Biochemist: The target is a bacterial Ig-like domain-containing protein, or possibly one domain of it: MKNNLRLAWLPLAFFLLLASSTLWSADLVTGKWNCSGKGPDDEDVQFVLDLKQSGEKVTGTLTVGDDTYDISDGSIQGNSLELVTDIKGNHYVSTAIVESHKITASWKNDGGQTGHWEGEKTN

The starting binder is a nanobody: DVQLQESGGGSVQAGGSLTLSCTASGLTDDYIYMGWYRQAPGKERELIATIDRDGTTIYKDSVQGRFIITRDNTGDNTKSTVTLQMNRLKPEDTAVYYCNTWRWGYLEHTWGQGTRVTVSS

The predicted pose of the binder on its target:
């Protein structure tokens, strides 16, 4: 059953499905994010995340003032982002909800302290 | 072994309220967060709210101010109850709602079976 009429129908149907799939790219996080939140001593903190997404893997840097730290581990599944960063000997894990221009997150360190931060995508 | 049990789903008219509950057992210290996801018909599953052991919460914008996640931990830290109070429900909130927890630093999630919420016009 390999005739030309079936091929004509199949390409159109497959094209519509493929177009829908490609229009819903999973890359939600690549770019720079201006972030603010509270640190472990309840101090106000502003920082920049420079993130790159590759599939479900997220890499990049976190910059606070003149200091830049590598994102040691990062993942994204759907709109759920998880970032791991070591800052001045402290291990931080953030769990975040990603929306088109906004990240809303909470963090926890290995000392059991918690906090919040949020980010807005630049440009 | 972590186990999650959801309850509280059902049908309600727009503007109404529902309360979802999730009991978790078998937790260890590295299960820091619990959350609620939902999956509407024909849509991808989305995270809408999380809460940690200390009560720190985050919400998706579309539910902020209407949904309230709370958490009650037992004294031995192996059990938790997480509640999602859903107020001013809209037809767009119709979905299967899943309770979820995950291990800190791992890509491993544990899911409940889901509870259906239907909001009619």
């Amino acid at each position: 059953m390999k005739n030309n009429l079936r091929l004509a129908w199949l390409p159109l149907a497959f094209f519509l499905l493929l177009a829908s799939s490609t229009l819903w790219s999973a890359d939600l996080v690549t770019g720079k994010w201006n972030c603010s939140g509270k640190g472990p001593d309840d101090e106000d903190v502003q920082f920049v995340l420079d993130l790159k997404q590759s599939g479900e893997k997220v890499t990049g840097t976190l910059t606070v003032g003149d200091d830049t730290y590598d994102i040691s581990d990062g993942s994204i599944q759907g709109n759920s982002l998880e970032l791991v960063t070591d800052i001045k000997g402290n291990h931080y894990v953030s769990t975040a909800i990603v929306e088109s221009h906004k990240i809303t997150a909470s963090w926890k360190n290995d000392g059991g302290q918690t906090g919040h931060w949020e980010g807005e995508k630049t440009n | 072994d972590v186990q999650l049990q959801e309850s509280g789903g059902g049908s309600v008219q727009a503007g109404g309220s529902l309360t979802l509950s999730c009991t978790a057992s078998g937790l260890t210290d590295d299960y820091i967060y619990m959350g609620w996801y939902r999956q509407a018909p024909g849509k991808e599953r989305e995270l809408i709210a999380t809460i940690d052991r200390d009560g720190t919460t985050i919400y998706k914008d579309s539910v902020q101010g209407r949904f309230i996640i709370t958490r009650d931990n037992t004294g031995d830290n192996t059990k938790s109850t997480v509640t999602l109070q859903m107020n001013r429900l809209k037809p767009e909130d119709t979905a299967v709602y899943y309770c979820n927890t995950w291990r800190w630093g791992y890509l491993e999630h544990t899911w409940g079976q889901g509870t259906r919420v239907t909001v009619s016009s």

Where does it sit?

Structural biologist: Mostly across the target's strands, around Glu82, Thr95 and Ile97. Numbering runs sequentially along each chain, without an antibody scheme. However believable, all these structures and binding effects are computed, not measured.

Biochemist: In the binder, Tyr33 in CDR1 rests on target Thr95, and Leu107 in CDR3 on Ser75. Do Tyr33→Phe and Leu107→His push affinity up or down?

Structural biologist: Sharply up, by prediction, making this the current lead. Phe33 adds contact with Ser106, while His107 hydrogen-bonds to Asp73, Ser75 and Glu82. That polar patch probably suits histidine better than leucine, though either mutation could contribute.

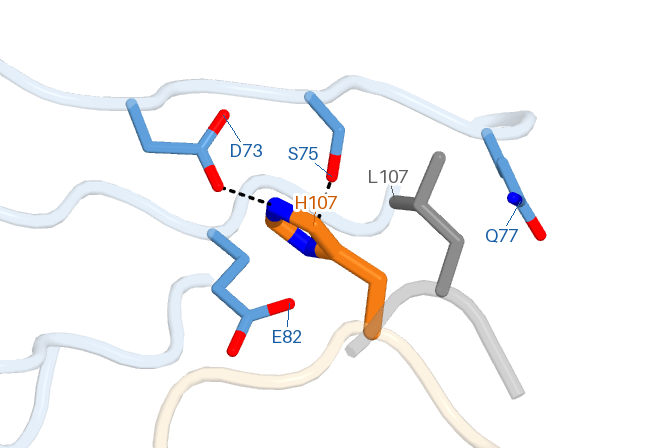
Leu107→His beside target Asp73, Ser75 and Glu82, with the old side chain gray, the new one orange and target residues blue. These views use one predicted model apiece and draw its polar contacts as dashes; the text counts only contacts that most of the models share.

Biochemist: Binder Thr50 in CDR2 grazes Thr95, and His107 holds that patch. What is expected of Thr50→Asn with His107→Gln?

Structural biologist: Probably unchanged binding, so the current lead stays. Asn50 also grazes Thr95, and Gln107 bonds only to Ser75. Glutamine's polar amide may be an adequate substitute.

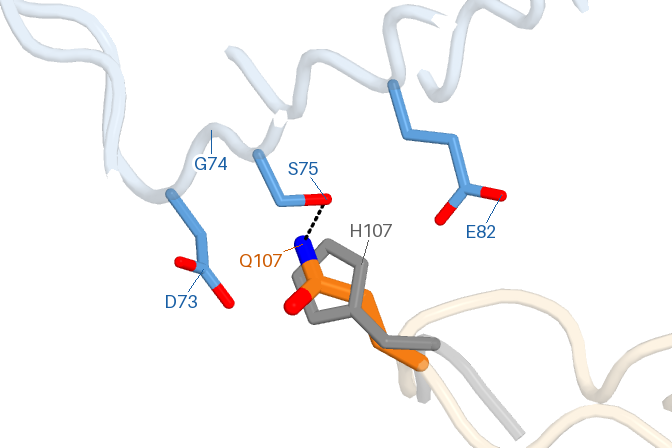
His107→Gln near target Asp73, Ser75 and Glu82.

Biochemist: Binder Thr56 in CDR2 brushes Ser106 and Thr114 through His116. Does Thr56→Ser, with His107→Thr at the polar patch, improve binding?

Structural biologist: No, predicted binding is far worse. Ser56 hydrogen-bonds to His116, but Thr107 makes only a backbone bond to Gln77. Threonine may be too short to reach histidine's partners.

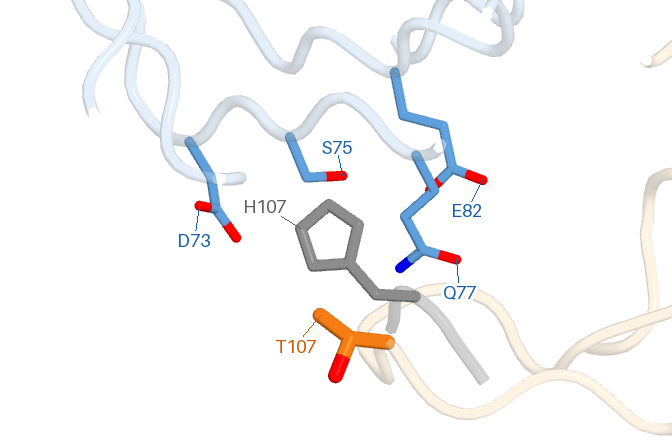
His107→Thr near target Asp73, Ser75, Gln77 and Glu82.

Biochemist: Binder Phe33 lies on Thr95 and Ser106, and Ile58 in CDR2 on Ala96, Ile97, Thr104 and Ala105. Is Phe33→Leu with Ile58→Phe favourable?

Structural biologist: No, strongly unfavourable in the prediction. The mutant has no reliable placement, so its contacts can't be read. A ring at 58 might crowd the strands, or leucine might fill position 33 poorly.

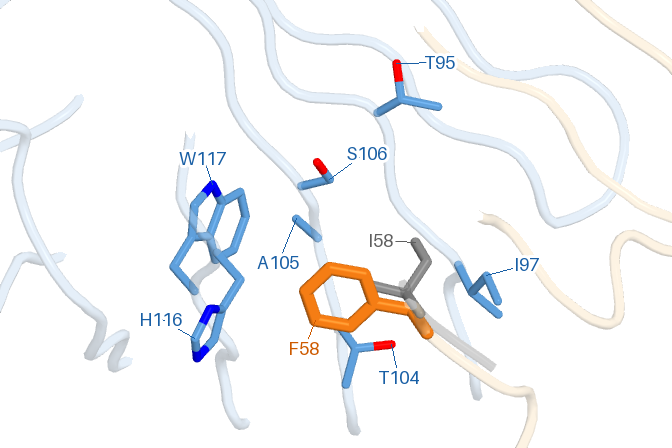
Ile58→Phe near target Thr95, Ile97, Thr104 and Ala105.

Biochemist: Binder Tyr59 in CDR2 only skims Ile97. How does binding shift, if at all, with Tyr59→Thr?

Structural biologist: The prediction shifts downward. Thr59 skims Ile97 too, so contacts don't explain it. Perhaps tyrosine supports the nanobody's own structure.

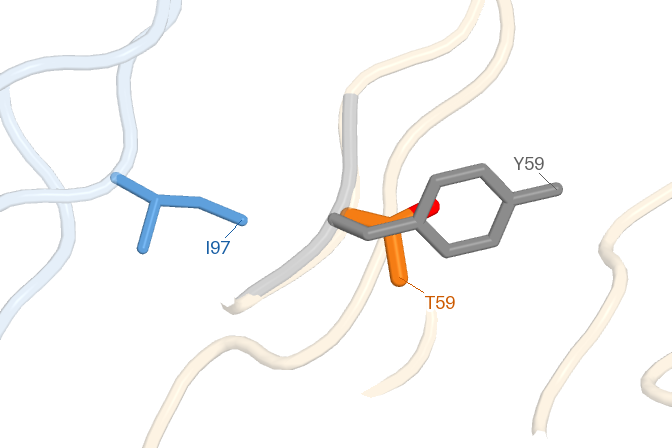
Tyr59→Thr beside target Ile97.

Biochemist: With binder Phe33 still on Thr95 and Ser106, and Tyr59 skimming Ile97, do Phe33→Tyr and Tyr59→Val move affinity up or down?

Structural biologist: Down, as modelled. Tyr33 loses Ser106, Val59 remains peripheral, and framework Tyr37 lets go of Ser80, although binder Asp52 gains a salt bridge to Lys108. Replacing Tyr59 alone also hurts, so I can't single out the added hydroxyl.

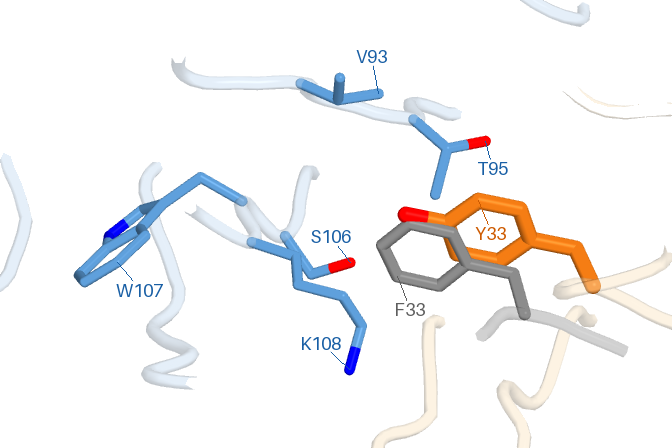
Phe33→Tyr near target Val93, Thr95 and Ser106.

Biochemist: Binder Ile32 in CDR1 leans on target Lys108, while Arg53 in CDR2 has no lasting partner. What outcome is expected for Ile32→Leu with Arg53→Asp?

Structural biologist: Probably improved binding, and this becomes the current lead. Leu32 keeps the Lys108 contact, and Asp53 forms a salt bridge to it. Binder Asp52 also packs there and hydrogen-bonds to Thr114. Swapping positive for negative beside a lysine plausibly helps, though leucine may share the credit.

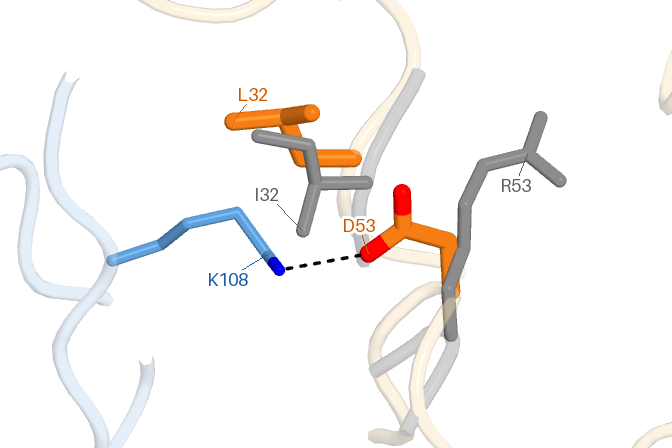
Ile32→Leu and Arg53→Asp beside target Lys108.

Biochemist: Binder His107 still bonds to Asp73, Ser75 and Glu82. Does His107→Gly bind better?

Structural biologist: No, it is predicted to bind worse. Glycine merely brushes Gln77. This mutation stands alone, so the lost side chain and its hydrogen bonds are the likely cause.

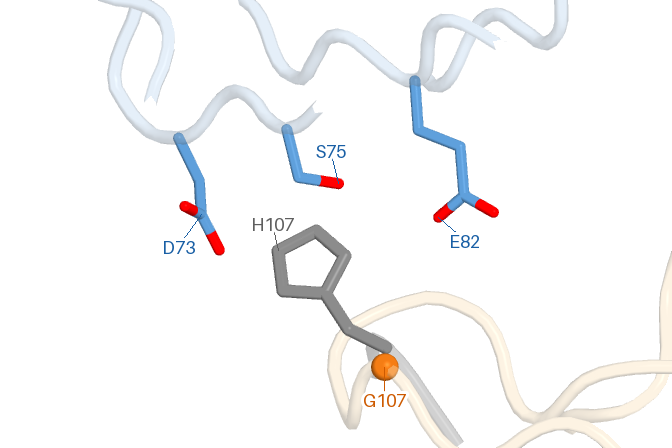
His107→Gly near target Asp73, Ser75 and Glu82.

Biochemist: Binder Met34 in CDR1 makes no consistent target contact. Is Met34→Leu favourable for binding?

Structural biologist: Yes, the prediction is favourable, and it becomes the current lead. Leu34 stays off the target too, but Leu32 now reaches Val93, and Phe33 reaches Val93 and Ser94, while Asp52 stops packing on Lys108. Leucine may reposition CDR1 from within.

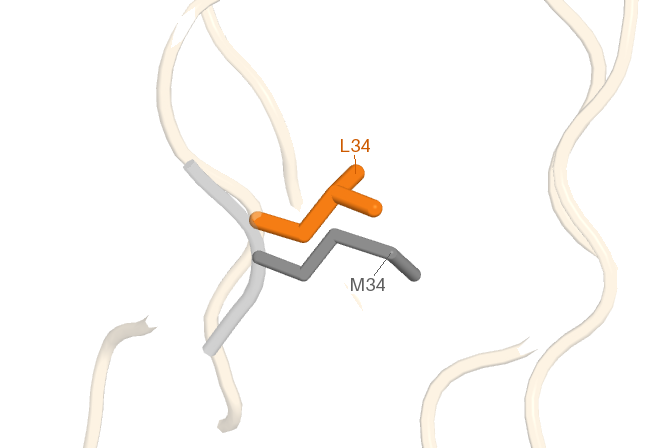
Met34→Leu, with no target residue close enough to be drawn.

Biochemist: Binder Asp29 in CDR1 has no regular partner, while Asp53 pairs with Lys108. How does binding shift with Asp29→Phe and Asp53→Arg?

Structural biologist: It hardly shifts in the prediction, and the current lead stays. Neither new residue holds on to the target. The salt bridge may matter less than it looks, unless Phe29 compensates indirectly.

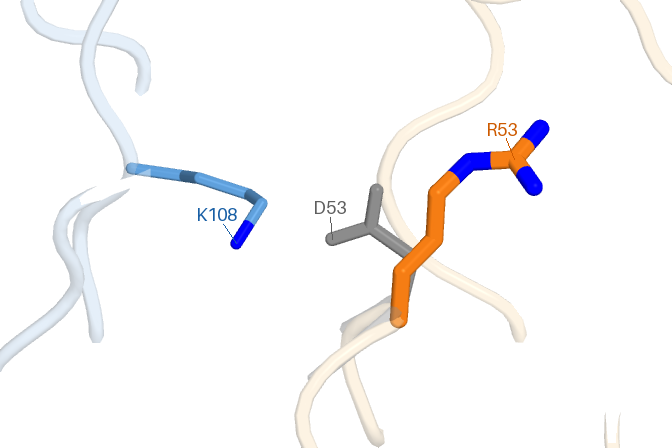
Asp53→Arg near target Lys108.

Biochemist: Binder Ile58 now covers Thr95 through Ile97 and Thr104 through Ser106. Does Ile58→Asn send affinity up or down?

Structural biologist: Steeply down, by prediction. Asn58 hydrogen-bonds to Thr104, including its backbone, but packs only on Thr104 and Ala105. Binder Leu32 and Phe33 lose contacts too. The new bonds apparently can't replace broad hydrophobic packing across both strands.

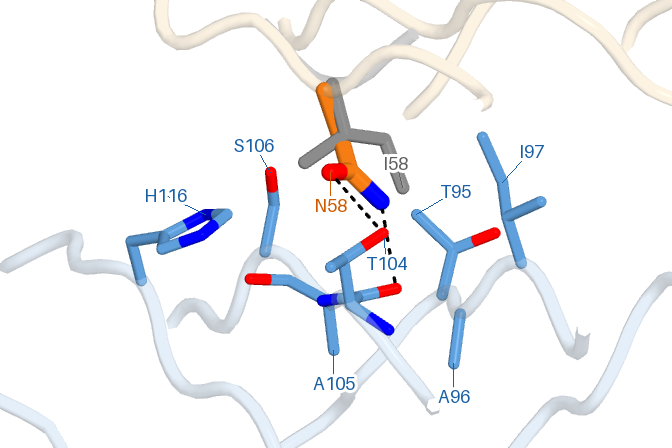
Ile58→Asn among target Thr95, Ala96, Ile97, Thr104, Ala105 and Ser106.

Biochemist: In the binder's CDR3, Gly105 grazes Asp73, and His107 now bonds to Lys57 and Asp73. What is expected of Gly105→Leu with His107→Phe?

Structural biologist: Probably diminished binding. Leu105 packs on His91 and Val93, and Phe107 spreads over Asp73 through Ser75, Glu82 and Val84. But the hydrogen bonds at 107 vanish, and CDR1 loses Val93. Covering acidic residues with a nonpolar ring may be costly, as may displacing CDR1.

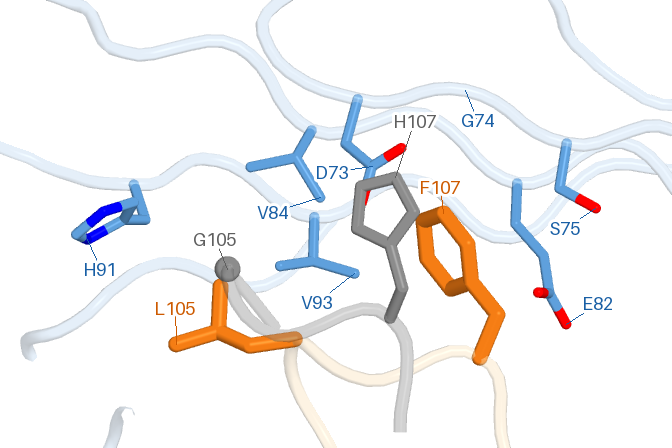
His107→Phe and Gly105→Leu near target Asp73, Glu82, His91 and Val93.

Biochemist: Given that binder His107 holds Lys57 and Asp73 in this lead, does His107→Gly improve binding here?

Structural biologist: No, modelled binding is far worse. Gly107 only skims Gln77 and Glu82, and both Leu32 and Phe33 lose Val93. Histidine may help seat the whole binder.

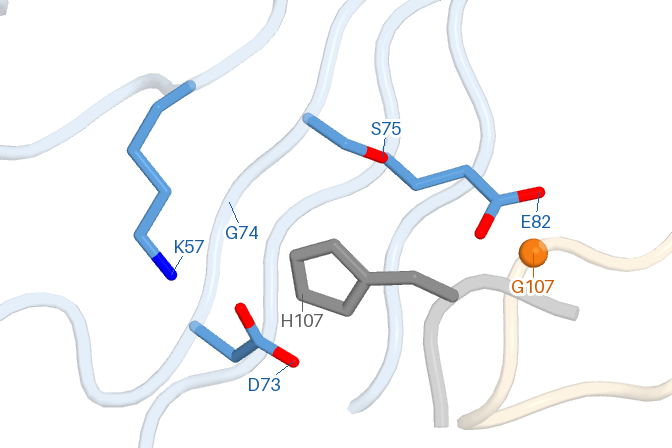
His107→Gly near target Lys57, Asp73 and Glu82.

Biochemist: Binder Phe33 lies along Val93, Ser94 and Thr95, while Tyr106 in CDR3 brushes Asp73. Is Phe33→Asn with Tyr106→Val favourable?

Structural biologist: No, it is predicted to be unfavourable. Asn33 hydrogen-bonds to Thr95 but gives up the packing, and Val106 has no steady partner. A small amide probably covers this strand less well than a ring, though losing Tyr106 may also count.

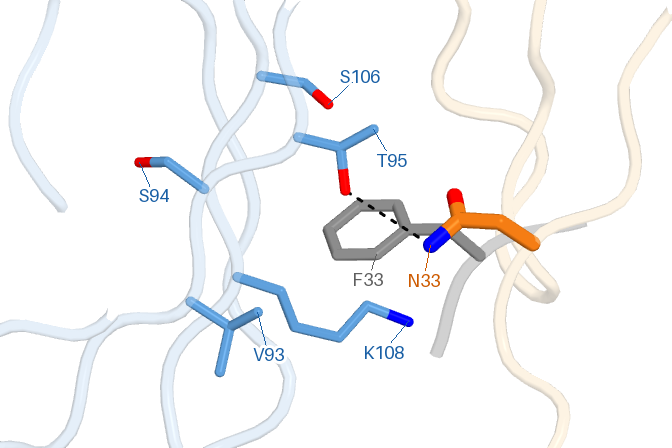
Phe33→Asn near target Val93, Ser94 and Thr95.

Biochemist: Binder Phe33 has those same partners, and Tyr59 grazes Ile97 and Thr104. How does binding shift with Phe33→Tyr and Tyr59→Phe?

Structural biologist: Far downward, as computed. Tyr33 keeps only Thr95, and Phe59 still just grazes the target. Binder Leu32 loses Val93, and Tyr37 stops packing on Ser80. An extra hydroxyl at 33 may disturb the fit, but the one removed from 59 could matter too.

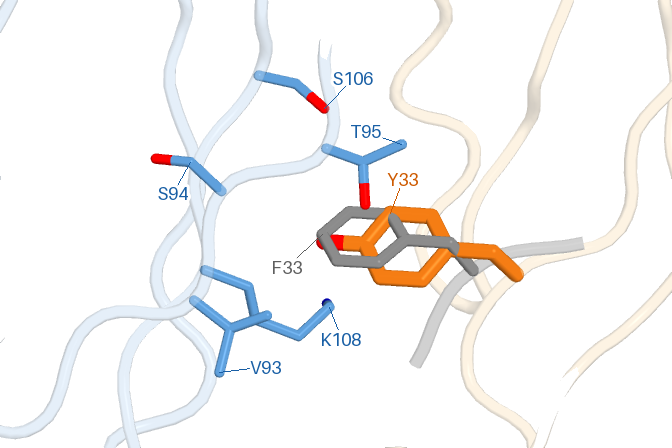
Phe33→Tyr near target Val93, Ser94 and Thr95.

Biochemist: Which design comes out best overall?

Structural biologist: The current lead, carrying Ile32→Leu, Tyr33→Phe, Met34→Leu, Arg53→Asp and Leu107→His. It has a confidently modelled interface and is predicted to bind far better than the start: DVQLQESGGGSVQAGGSLTLSCTASGLTDDYLFLGWYRQAPGKERELIATIDDDGTTIYKDSVQGRFIITRDNTGDNTKSTVTLQMNRLKPEDTAVYYCNTWRWGYHEHTWGQGTRVTVSS

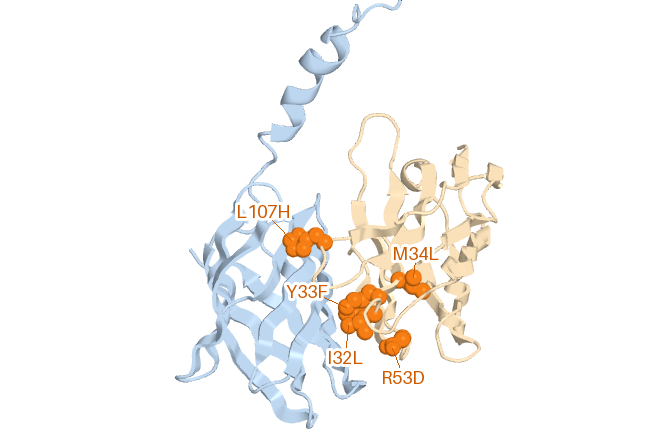
The final complex, with the target pale blue, the binder pale orange and side chains differing from the start as orange spheres.

Biochemist: What does this target want from a binder?

Structural biologist: The predictions favour a hydrophobic centre: binder Ile58 spanning the strands around target Ile97 and Thr104, Phe33 along Val93 through Thr95, and Leu32 and Trp104 against Val93. Leu34 seems to help indirectly.

Around that, they favour polar partners. Binder position 107 suits histidine, or possibly glutamine, near target Asp73. Binder Asp53 and Asp54 pair with Lys108, though Asp53 may be dispensable. Framework Tyr37 bonds to Ser80, and Lys60 and Asp61 pair with target Glu99 and Lys102, although these framework positions are untested.

The predictions argue against glycine at 107, asparagine at 58 and replacing Tyr59. More tentatively, since these mutations come in pairs, avoid threonine or phenylalanine at 107, a ring at 58, and tyrosine, leucine or asparagine at 33.